# Mutations in a nanobody designed against a phage antirepressor protein

Target, phage antirepressor protein: METKIALFKGRRIRKALHNKEWWFVIADIVEVLTDSVQVGGYIKDMRRRDPELNKGWGQIATPLSIQTEGGVQQLNCANTERITI

Starting nanobody (VHH): DVQLQESGGGLVQAGGSLRLSCAASGSTSLLFIRGWWRQAPGKEREFVARITLIGDAKLADSVKGRFTISIDSAENTLALQMNRLKPEDTAVYYCFAKFLREYWGQGTQVTVSS

Backbone model:
């Protein structure tokens, strides 16, 4: 599975093609939207404050193989339908 | 969580204008798409307009040229400017937002008298 880059507001968001759809790394999206230095904590807090999001997390977020500086890692991704119209 | 509150609804004569606003609170920095849907009595809820964070707007054919959607990022409010209103625009207007899931407001009544 090959990791690609999308640009959003000039910022880099990692994506991968999975089941003929693009899936985007959720942490990268959150970083771009919030400019947070603690993205993992932000996501954890977001899920804690939104019971419906937290309940549905396993259906929203799919771990996919993504290239990182430390090698290929399983990162939570959301498909285009979850982050666009 | 995200909470949405509409305002600006009311009674207006045909040909008039109204401006709806939607204030968002909670985890609002993550709202990727915002928009408006409406529901007339006895009808299904129907799409009116949406706008993305990058300013890409889409409007239903029935309101193109009459309605304008915008976001005031400084105030974190969504607006719907409705001009040349017709009786068939009478409905409850719902603010919605989307990031990973959909969020809905309670609705505001718009009534256009002939």
């Amino acid at each position: 599975m090959e990791t690609k880059i999308a640009l959003f507001k000039g910022r880099r968001i990692r994506k991968a093609l999975h089941n003929k759809e693009w899936w985007f790394v959720i942490a990268d999206i959150v970083e771009v939207l919030t400019d947070s230095v603690q993205v993992g904590g932000y996501i954890k807090d977001m899920r804690r404050r939104d019971p419906e999001l937290n309940k549905g997390w396993g259906q929203i977020a799919t771990p996919l193989s993504i290239q990182t500086e430390g090698g290929v890692q399983q990162l939570n991704c959301a498909n285009t339908e979850r982050i666009t119209i | 969580d995200v909470q949405l509150q509409e305002s600006g609804g009311g009674l207006v004569q045909a040909g008039g204008s109204l401006r709806l606003s939607c204030a968002a609170s909670g985890s609002t920095s993550l709202l990727f798409i915002r928009g408006w849907w409406r529901q007339a009595p006895g009808k299904e809820r129907e799409f009116v307009a949406r706008i993305t964070l990058i300013g890409d707007a889409k409007l239903a054919d029935s309101v193109k040229g009459r309605f304008t959607i915008s976001i005031d990022s400084a105030e974190n409010t969504l607006a719907l400017q409705m001009n040349r209103l017709k009786p068939e625009d009478t409905a409850v207007y719902y603010c919605f937002a989307k990031f990973l899931r959909e969020y809905w407001g309670q609705g505001t009544q718009v009534t256009v008298s002939s």

The site was largely helical, with hydrophobic target residues such as Ile26, Val30, Leu33, Met46, Leu53 and Trp57 alongside charged Arg49, Glu52 and Arg82. Target strands supplied Phe8 and Ala78, and target loops supplied Lys9, Asp50, Thr84 and Ile85.

All structures and effects on binding described here were computed, and none was measured in a laboratory. Numbering runs sequentially along each chain rather than by an antibody scheme, and residues belong to the binder unless assigned to the target. Each variant was built on the best design so far, called the working design. Initially this was the starting nanobody, which could not be placed reliably on the target.

## p.Leu30Ile/p.Thr52Tyr/p.Leu100Gln/p.Arg101Lys

Relative to the working design, p.Leu30Ile/p.Thr52Tyr/p.Leu100Gln/p.Arg101Lys made the nanobody a poorer predicted binder. The mutations spanned all three complementarity-determining regions (CDRs), the loops that usually meet a target. Neither design had a dependable pose, so contacts could not explain the decline.

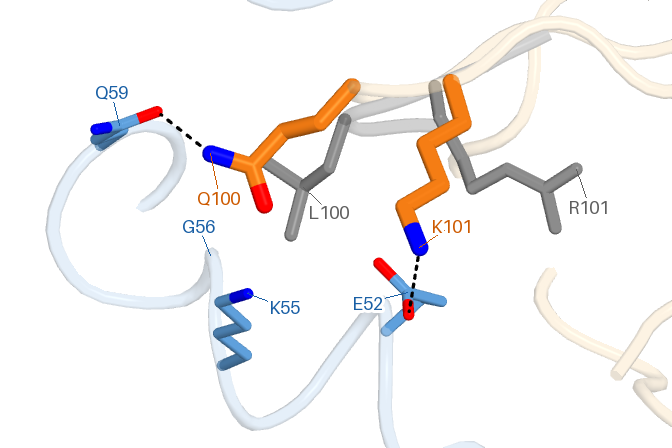
Mutations p.Leu100Gln/p.Arg101Lys, with the old binder laid onto the new pose, showing old side chains in gray, new ones in orange and target Glu52, Lys55, Gly56 and Gln59 in blue. Here and below, any dashes link polar atoms that lie close in one sampled model; a bond that most other predictions lack is treated as absent in the text.

## p.Leu100Asn/p.Arg101His

The p.Leu100Asn/p.Arg101His pair was of interest because it impaired predicted binding. CDR3 exchanged a hydrophobic side chain for an amide, and a positive charge for a mostly neutral ring. Placement remained uncertain, and the starting sequence was kept.

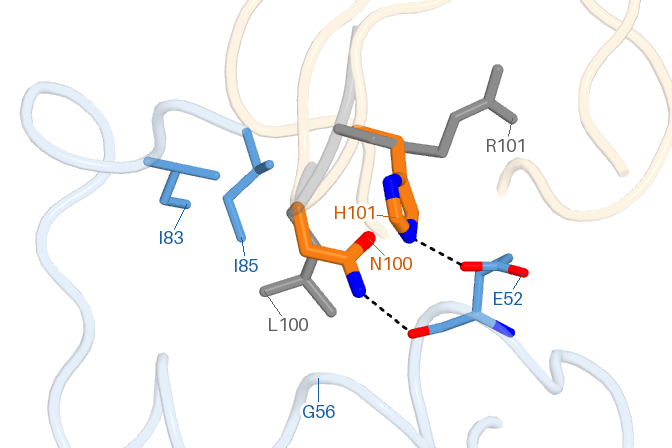
Mutations p.Leu100Asn/p.Arg101His with target Glu52, Gly56, Ile83 and Ile85, the old binder laid onto the new pose.

## p.Ile33Ala/p.Leu53Asn/p.Lys98Arg

Against the target, p.Ile33Ala/p.Leu53Asn/p.Lys98Arg made for a better predicted binder, which became the working design. A credible pose emerged: Ala33 in CDR1 rested on target Ile85, Asn53 in CDR2 grazed target Lys9, and Arg98 in CDR3 lay against target Thr84, hydrogen-bonding to its backbone. The small alanine may have made room, and arginine offers more hydrogen-bond donors than lysine, but their contributions were not separated.

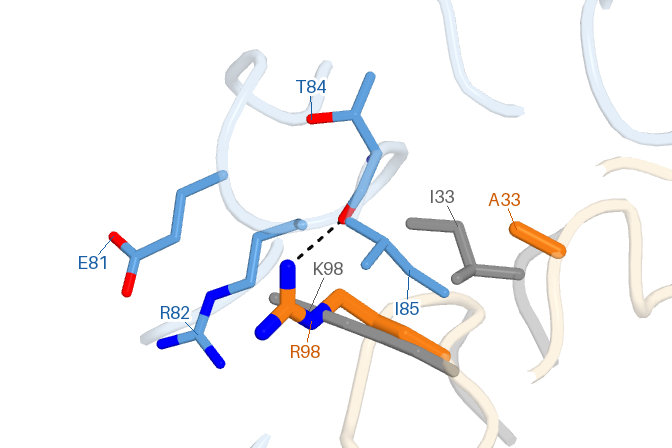
Mutations p.Lys98Arg/p.Ile33Ala with target Glu81, Arg82, Thr84 and Ile85.

## p.Leu30Val/p.Tyr103Asp

In the p.Leu30Val/p.Tyr103Asp variant, modelled recognition of the target was far poorer, and the pose became unreliable. Leu30 had packed against target Thr34, Tyr42 and Met46, while Tyr103 had hydrogen-bonded to target Asp50. Valine may have reached less far, and aspartate may have been repelled by the target carboxylate.

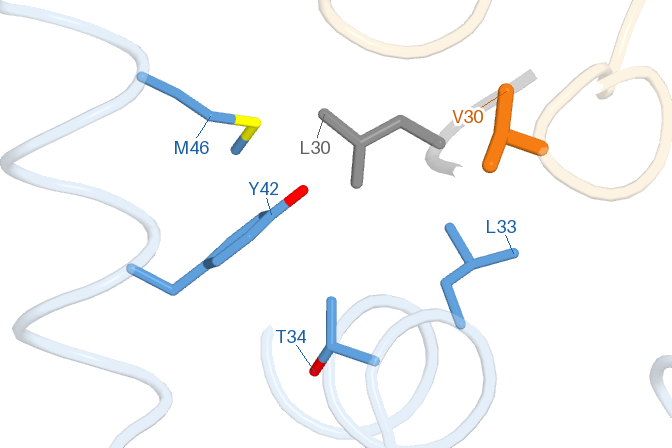
Mutation p.Leu30Val with target Leu33, Thr34, Tyr42 and Met46.

## p.Asn53Ala/p.Arg98Phe/p.Leu100Ile/p.Tyr103Ile

The p.Asn53Ala/p.Arg98Phe/p.Leu100Ile/p.Tyr103Ile variant, modelled with the target, was seemingly a much weaker binder, with no settled placement. Phenylalanine and isoleucine could not supply the side-chain hydrogen bonds of Arg98 and Tyr103. Leu100 had occupied a hydrophobic patch of target Ile26, Leu53, Trp57 and Ile60, where isoleucine's different branching may have fitted less well.

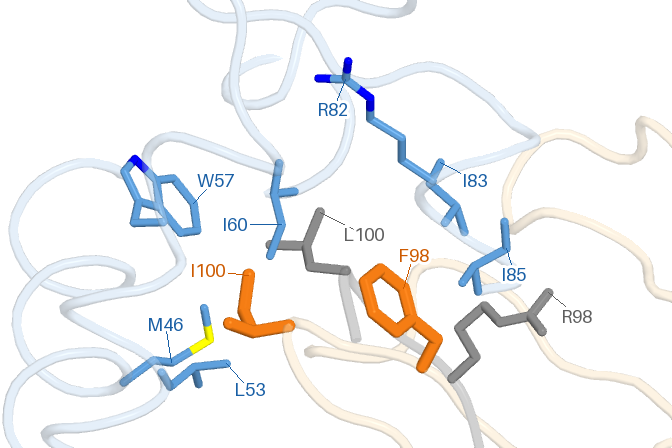
Mutations p.Leu100Ile/p.Arg98Phe with target Leu53, Trp57, Ile60, Arg82 and Ile85.

## p.Ser29Leu/p.Ala33Leu/p.Ala57Thr/p.Arg101Gly

Compared with the working design, p.Ser29Leu/p.Ala33Leu/p.Ala57Thr/p.Arg101Gly gave a poorer predicted binder of uncertain pose. Ser29 had only skimmed the target, and Ala57 had made no consistent contact. Likelier causes were the loss of Arg101's salt bridges to target Asp50 and Glu52, or the return of bulk at position 33 beside target Ile85.

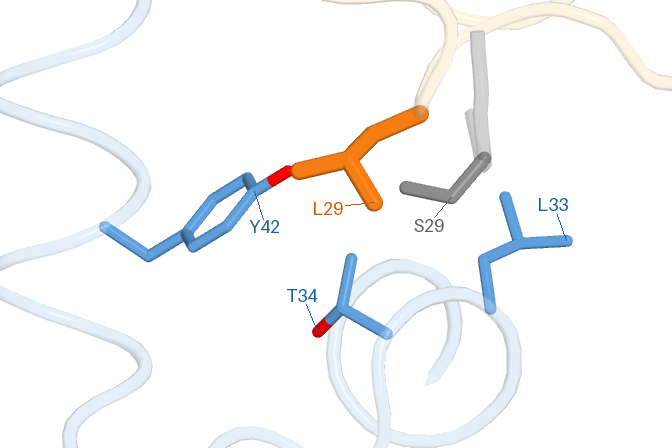
Mutation p.Ser29Leu with target Leu33, Thr34 and Tyr42, the variant laid onto the earlier pose.

## p.Arg98Glu/p.Phe99Ser/p.Leu100Asn/p.Tyr103Asn

The p.Arg98Glu/p.Phe99Ser/p.Leu100Asn/p.Tyr103Asn set merited attention because it severely impaired computed binding. Phe99 had lain against target Ile29, Val30, Leu33 and Met46, extending the hydrophobic contact made by Leu100. Making both polar while reversing the charge at position 98 probably removed much of CDR3's hold, and no trustworthy pose remained.

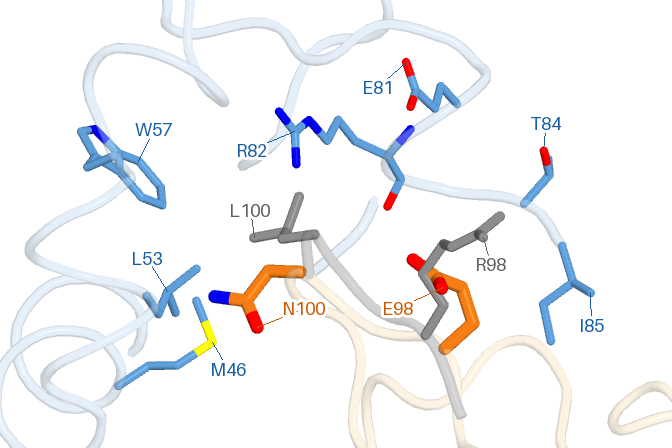
Mutations p.Leu100Asn/p.Arg98Glu with target Leu53, Trp57, Glu81 and Thr84, the variant laid onto the earlier pose.

## p.Arg50Met/p.Arg98Ser/p.Leu100Tyr/p.Arg101Tyr

Against the target, p.Arg50Met/p.Arg98Ser/p.Leu100Tyr/p.Arg101Tyr made for a far worse predicted binder that could not be positioned with confidence. The three arginines had provided, respectively, packing against target Ile85, a hydrogen bond to the target backbone and salt bridges. Tyrosine may also have been too large for Leu100's place.

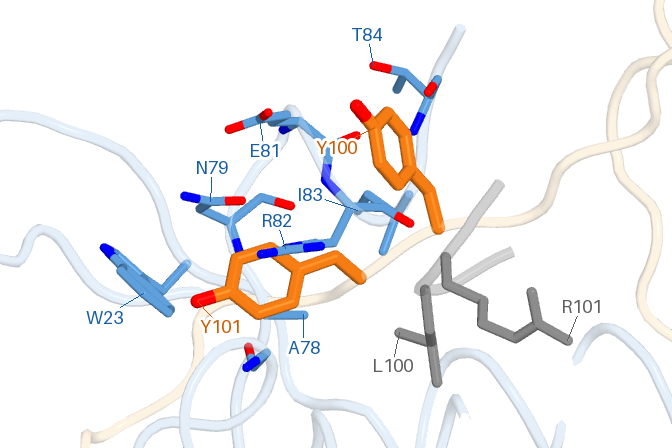
Mutations p.Leu100Tyr/p.Arg101Tyr with target Trp23, Ile60, Ala78 and Arg82, the variant laid onto the earlier pose.

## p.Leu30Trp/p.Phe96Tyr/p.Phe99Ile/p.Leu100Lys

In the p.Leu30Trp/p.Phe96Tyr/p.Phe99Ile/p.Leu100Lys variant, predicted recognition was much poorer and the pose doubtful. All four original residues had packed against the target, Phe96 meeting target Ile85. Burying a charged lysine in the hydrophobic patch would be costly, although the other three changes could also have contributed.

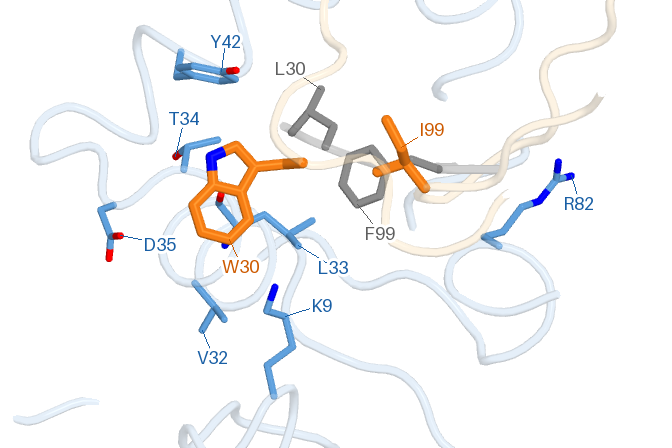
Mutations p.Leu30Trp/p.Phe99Ile with target Leu33, Thr34, Tyr42 and Arg82, the variant laid onto the earlier pose.

## p.Ala33Met/p.Arg98Tyr

Modelled in complex, the p.Ala33Met/p.Arg98Tyr variant appeared a far weaker binder and lacked a clear pose. Methionine may have crowded target Ile85 where alanine had fitted, and the rigid tyrosine may not have reproduced arginine's bond to the backbone of target Thr84.

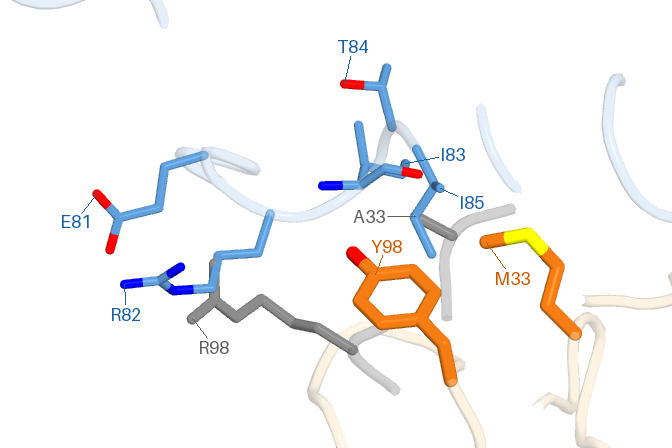
Mutations p.Arg98Tyr/p.Ala33Met with target residues Glu81 through Ile85.

## p.Arg34Met/p.Arg98Asn

Relative to the working design, p.Arg34Met/p.Arg98Asn made the nanobody a much poorer predicted binder, without reliable placement. Asparagine was perhaps too short to reach target Thr84 as Arg98 had. Arg34 had merely brushed target Ile85, though a role in supporting the binder's loops could not be excluded.

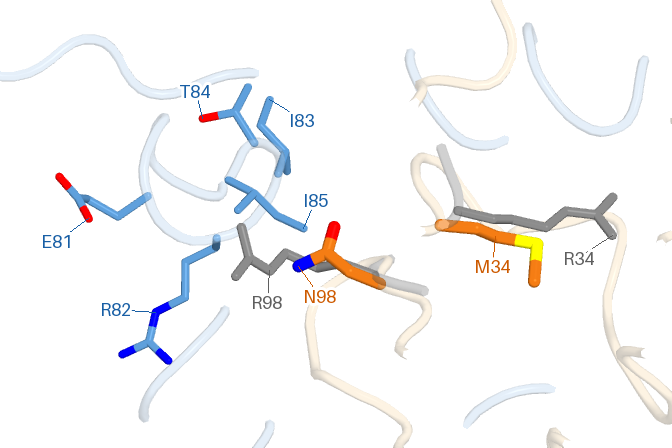
Mutations p.Arg98Asn/p.Arg34Met with target residues Glu81 through Ile85.

## p.Ser27Asp/p.Arg50Asn/p.Arg101Leu

The p.Ser27Asp/p.Arg50Asn/p.Arg101Leu set was informative because it greatly impaired predicted binding, leaving the pose unresolved. Ser27 had lightly touched target Tyr42, and Arg50 had leaned on target Ile85. Leucine could not replace Arg101's charge pairing with target Asp50 and Glu52, which plausibly accounted for part of the loss.

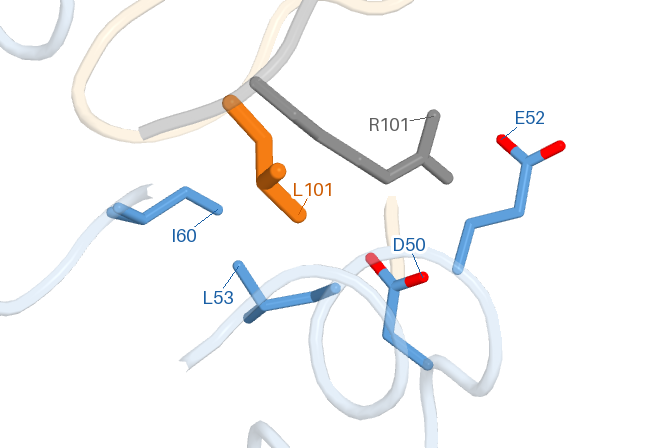
Mutation p.Arg101Leu with target Asp50, Glu52, Leu53 and Ile60, the variant laid onto the earlier pose.

## p.Thr28Tyr/p.Arg50Gly/p.Thr52Gln/p.Lys58Leu

Against the target, p.Thr28Tyr/p.Arg50Gly/p.Thr52Gln/p.Lys58Leu made for a better predicted binder, and all four mutations were carried forward. Neither threonine had made a lasting contact. Tyr28 now packed against target Tyr42, Asp45, Met46 and Arg49 and hydrogen-bonded to the backbone of target Asp45 and Met46. Gln52 lay against target Thr84 and Ile85, bonding to the latter's backbone. These longer side chains may have outweighed the loss of Arg50's packing; position 58 stayed out of contact.

The pose also shifted. Asp1 gained a backbone hydrogen bond with target Arg49, and Leu31 reached target Val30 and Leu33, while Leu30 left target Tyr42 and Met46, and Phe32 left target Phe8.

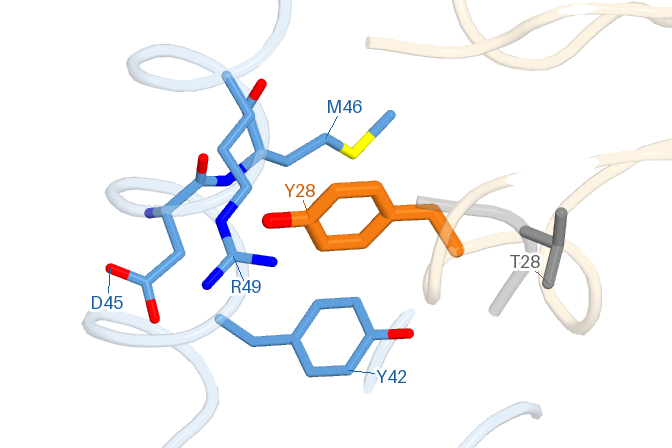
Mutation p.Thr28Tyr with target Tyr42, Asp45, Met46 and Arg49, the old binder laid onto the new pose.

## p.Ser27Ile/p.Leu31Asn/p.Arg34Gln/p.Leu100Met

In the p.Ser27Ile/p.Leu31Asn/p.Arg34Gln/p.Leu100Met variant, computed recognition was far poorer, with no dependable pose. Leu31 had covered target Val30, Leu33, Thr34, Tyr42 and Met46, a mostly nonpolar surface probably ill suited to asparagine. Methionine kept position 100 hydrophobic, but its own effect could not be distinguished.

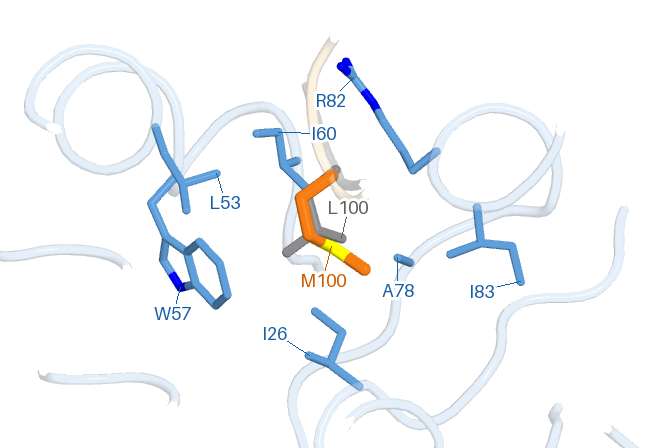
Mutation p.Leu100Met with target Ile26, Leu53, Trp57, Ile60 and Arg82.

## p.Tyr28Arg/p.Ile54Val/p.Leu100His/p.Tyr103Asp

The modelled p.Tyr28Arg/p.Ile54Val/p.Leu100His/p.Tyr103Asp variant was seemingly a much weaker binder, and its placement was uncertain. It gave up Tyr28's ring and shortened Ile54, which had contacted target Phe8 and Leu33. A polar histidine in the hydrophobic patch and a negative charge near target Asp50 were further possible liabilities.

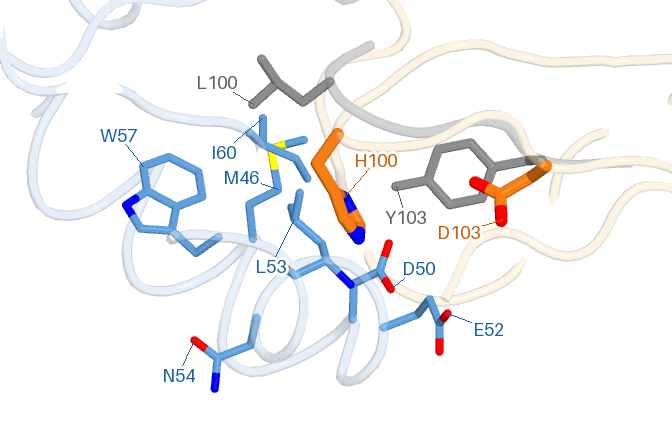
Mutations p.Leu100His/p.Tyr103Asp with target Asp50, Leu53, Trp57 and Ile60, the variant laid onto the earlier pose.

## p.Arg98Trp/p.Leu100Trp

Relative to the working design, p.Arg98Trp/p.Leu100Trp produced a far poorer predicted binder with no convincing pose. Arg98 had rested on target Arg82 and bonded to the backbone of target Thr84, while Leu100's main chain had paired with that of target Arg82. Two bulky indoles may have prevented this close approach.

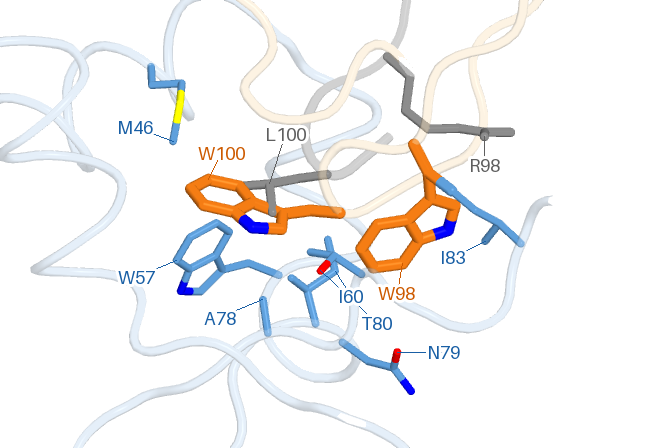
Mutations p.Leu100Trp/p.Arg98Trp with target Met46, Trp57, Ile60, Ala78 and Ile83.

## p.Tyr28Arg/p.Gly55Lys

The p.Tyr28Arg/p.Gly55Lys pair deserved a look because it impaired predicted binding. Arg28 kept none of tyrosine's contacts, and Lys55 lost glycine's faint contact with target Phe8. Leu31 withdrew from target Val30, Leu33 and Thr34, while Phe32 settled onto target Phe8, Leu33 and Ile83. This rearrangement suggested that Tyr28 had helped position CDR1.

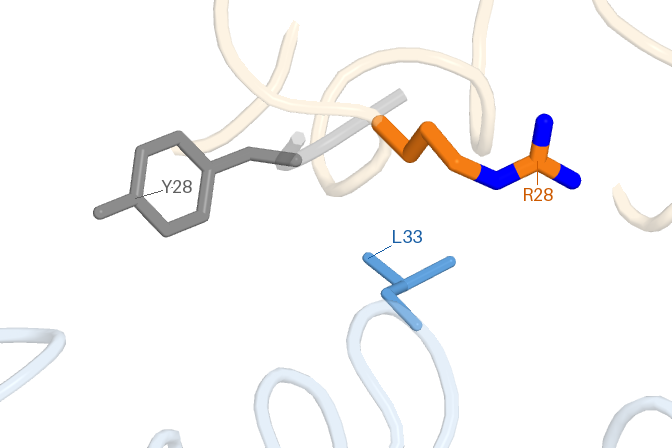
Mutation p.Tyr28Arg with target Leu33, the old binder laid onto the new pose.

## p.Ile54Ser/p.Ala57Thr

Against the target, p.Ile54Ser/p.Ala57Thr made for a better predicted binder, and both mutations were retained. Ile54 had packed against target Phe8 and Leu33, whereas Ser54 only grazed target Phe8 and Lys9. Position 57 made no consistent contact before or after, so the contacts did not explain the gain.

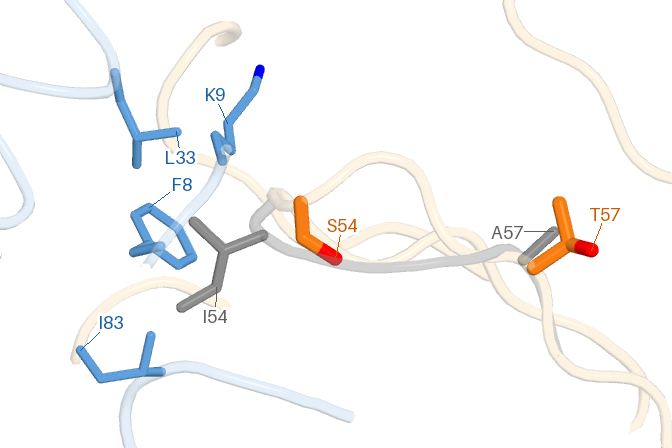
Mutations p.Ile54Ser/p.Ala57Thr with target Phe8, Lys9, Leu33 and Ile83.

## The accumulated mutations

The best design overall carried p.Thr28Tyr/p.Ile33Ala/p.Arg50Gly/p.Thr52Gln/p.Leu53Asn/p.Ile54Ser/p.Ala57Thr/p.Lys58Leu/p.Lys98Arg. It was predicted to bind far better than the starting nanobody, through a confidently modelled interface.

Its sequence: DVQLQESGGGLVQAGGSLRLSCAASGSYSLLFARGWWRQAPGKEREFVAGIQNSGDTLLADSVKGRFTISIDSAENTLALQMNRLKPEDTAVYYCFARFLREYWGQGTQVTVSS

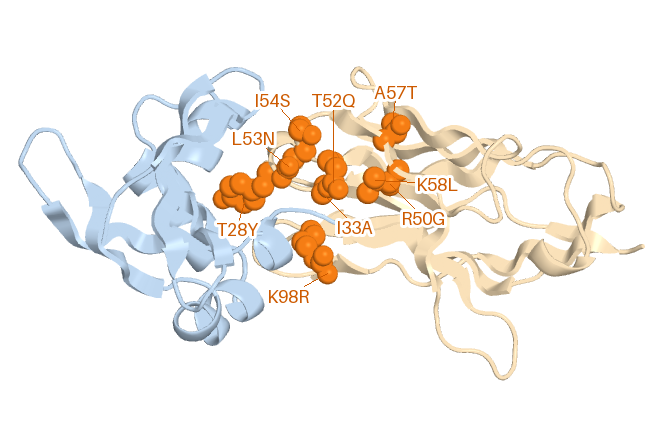
The whole final complex, with the target pale blue, the binder pale orange and side chains differing from the start as orange spheres.

## What the predictions favored

No mutation was tested alone, so these preferences are inferences. In CDR3, the predictions favored an aromatic Phe99 against target Ile29, Val30, Met46 and Ile83, and a medium-sized aliphatic Leu100 against target Ile26, Leu53, Trp57 and Ile60. Polar contacts flanked this core: Arg98 reached the backbone of target Glu81 and Thr84, while positive Arg101 and hydrogen-bonding Tyr103 engaged target Asp50.

In CDR1, they favored Tyr28, combining ring packing with hydrogen bonds around target Asp45 and Met46, and nonpolar Leu31 against target Val30 and Leu33. Target Ile85 was best accommodated by a small Ala33, aromatic Phe47 and Phe96, and Gln52. The CDR2 amides Gln52 and Asn53 bonded to the backbone of target Ile85 and Ile83, respectively.

The predictions disfavored variants that enlarged position 33, replaced Tyr28, Arg98 or Arg101, or put an acid opposite target Asp50. Every variant that replaced Leu100 also fared worse, whether the new side chain was polar, charged, aromatic or another hydrophobe of similar size.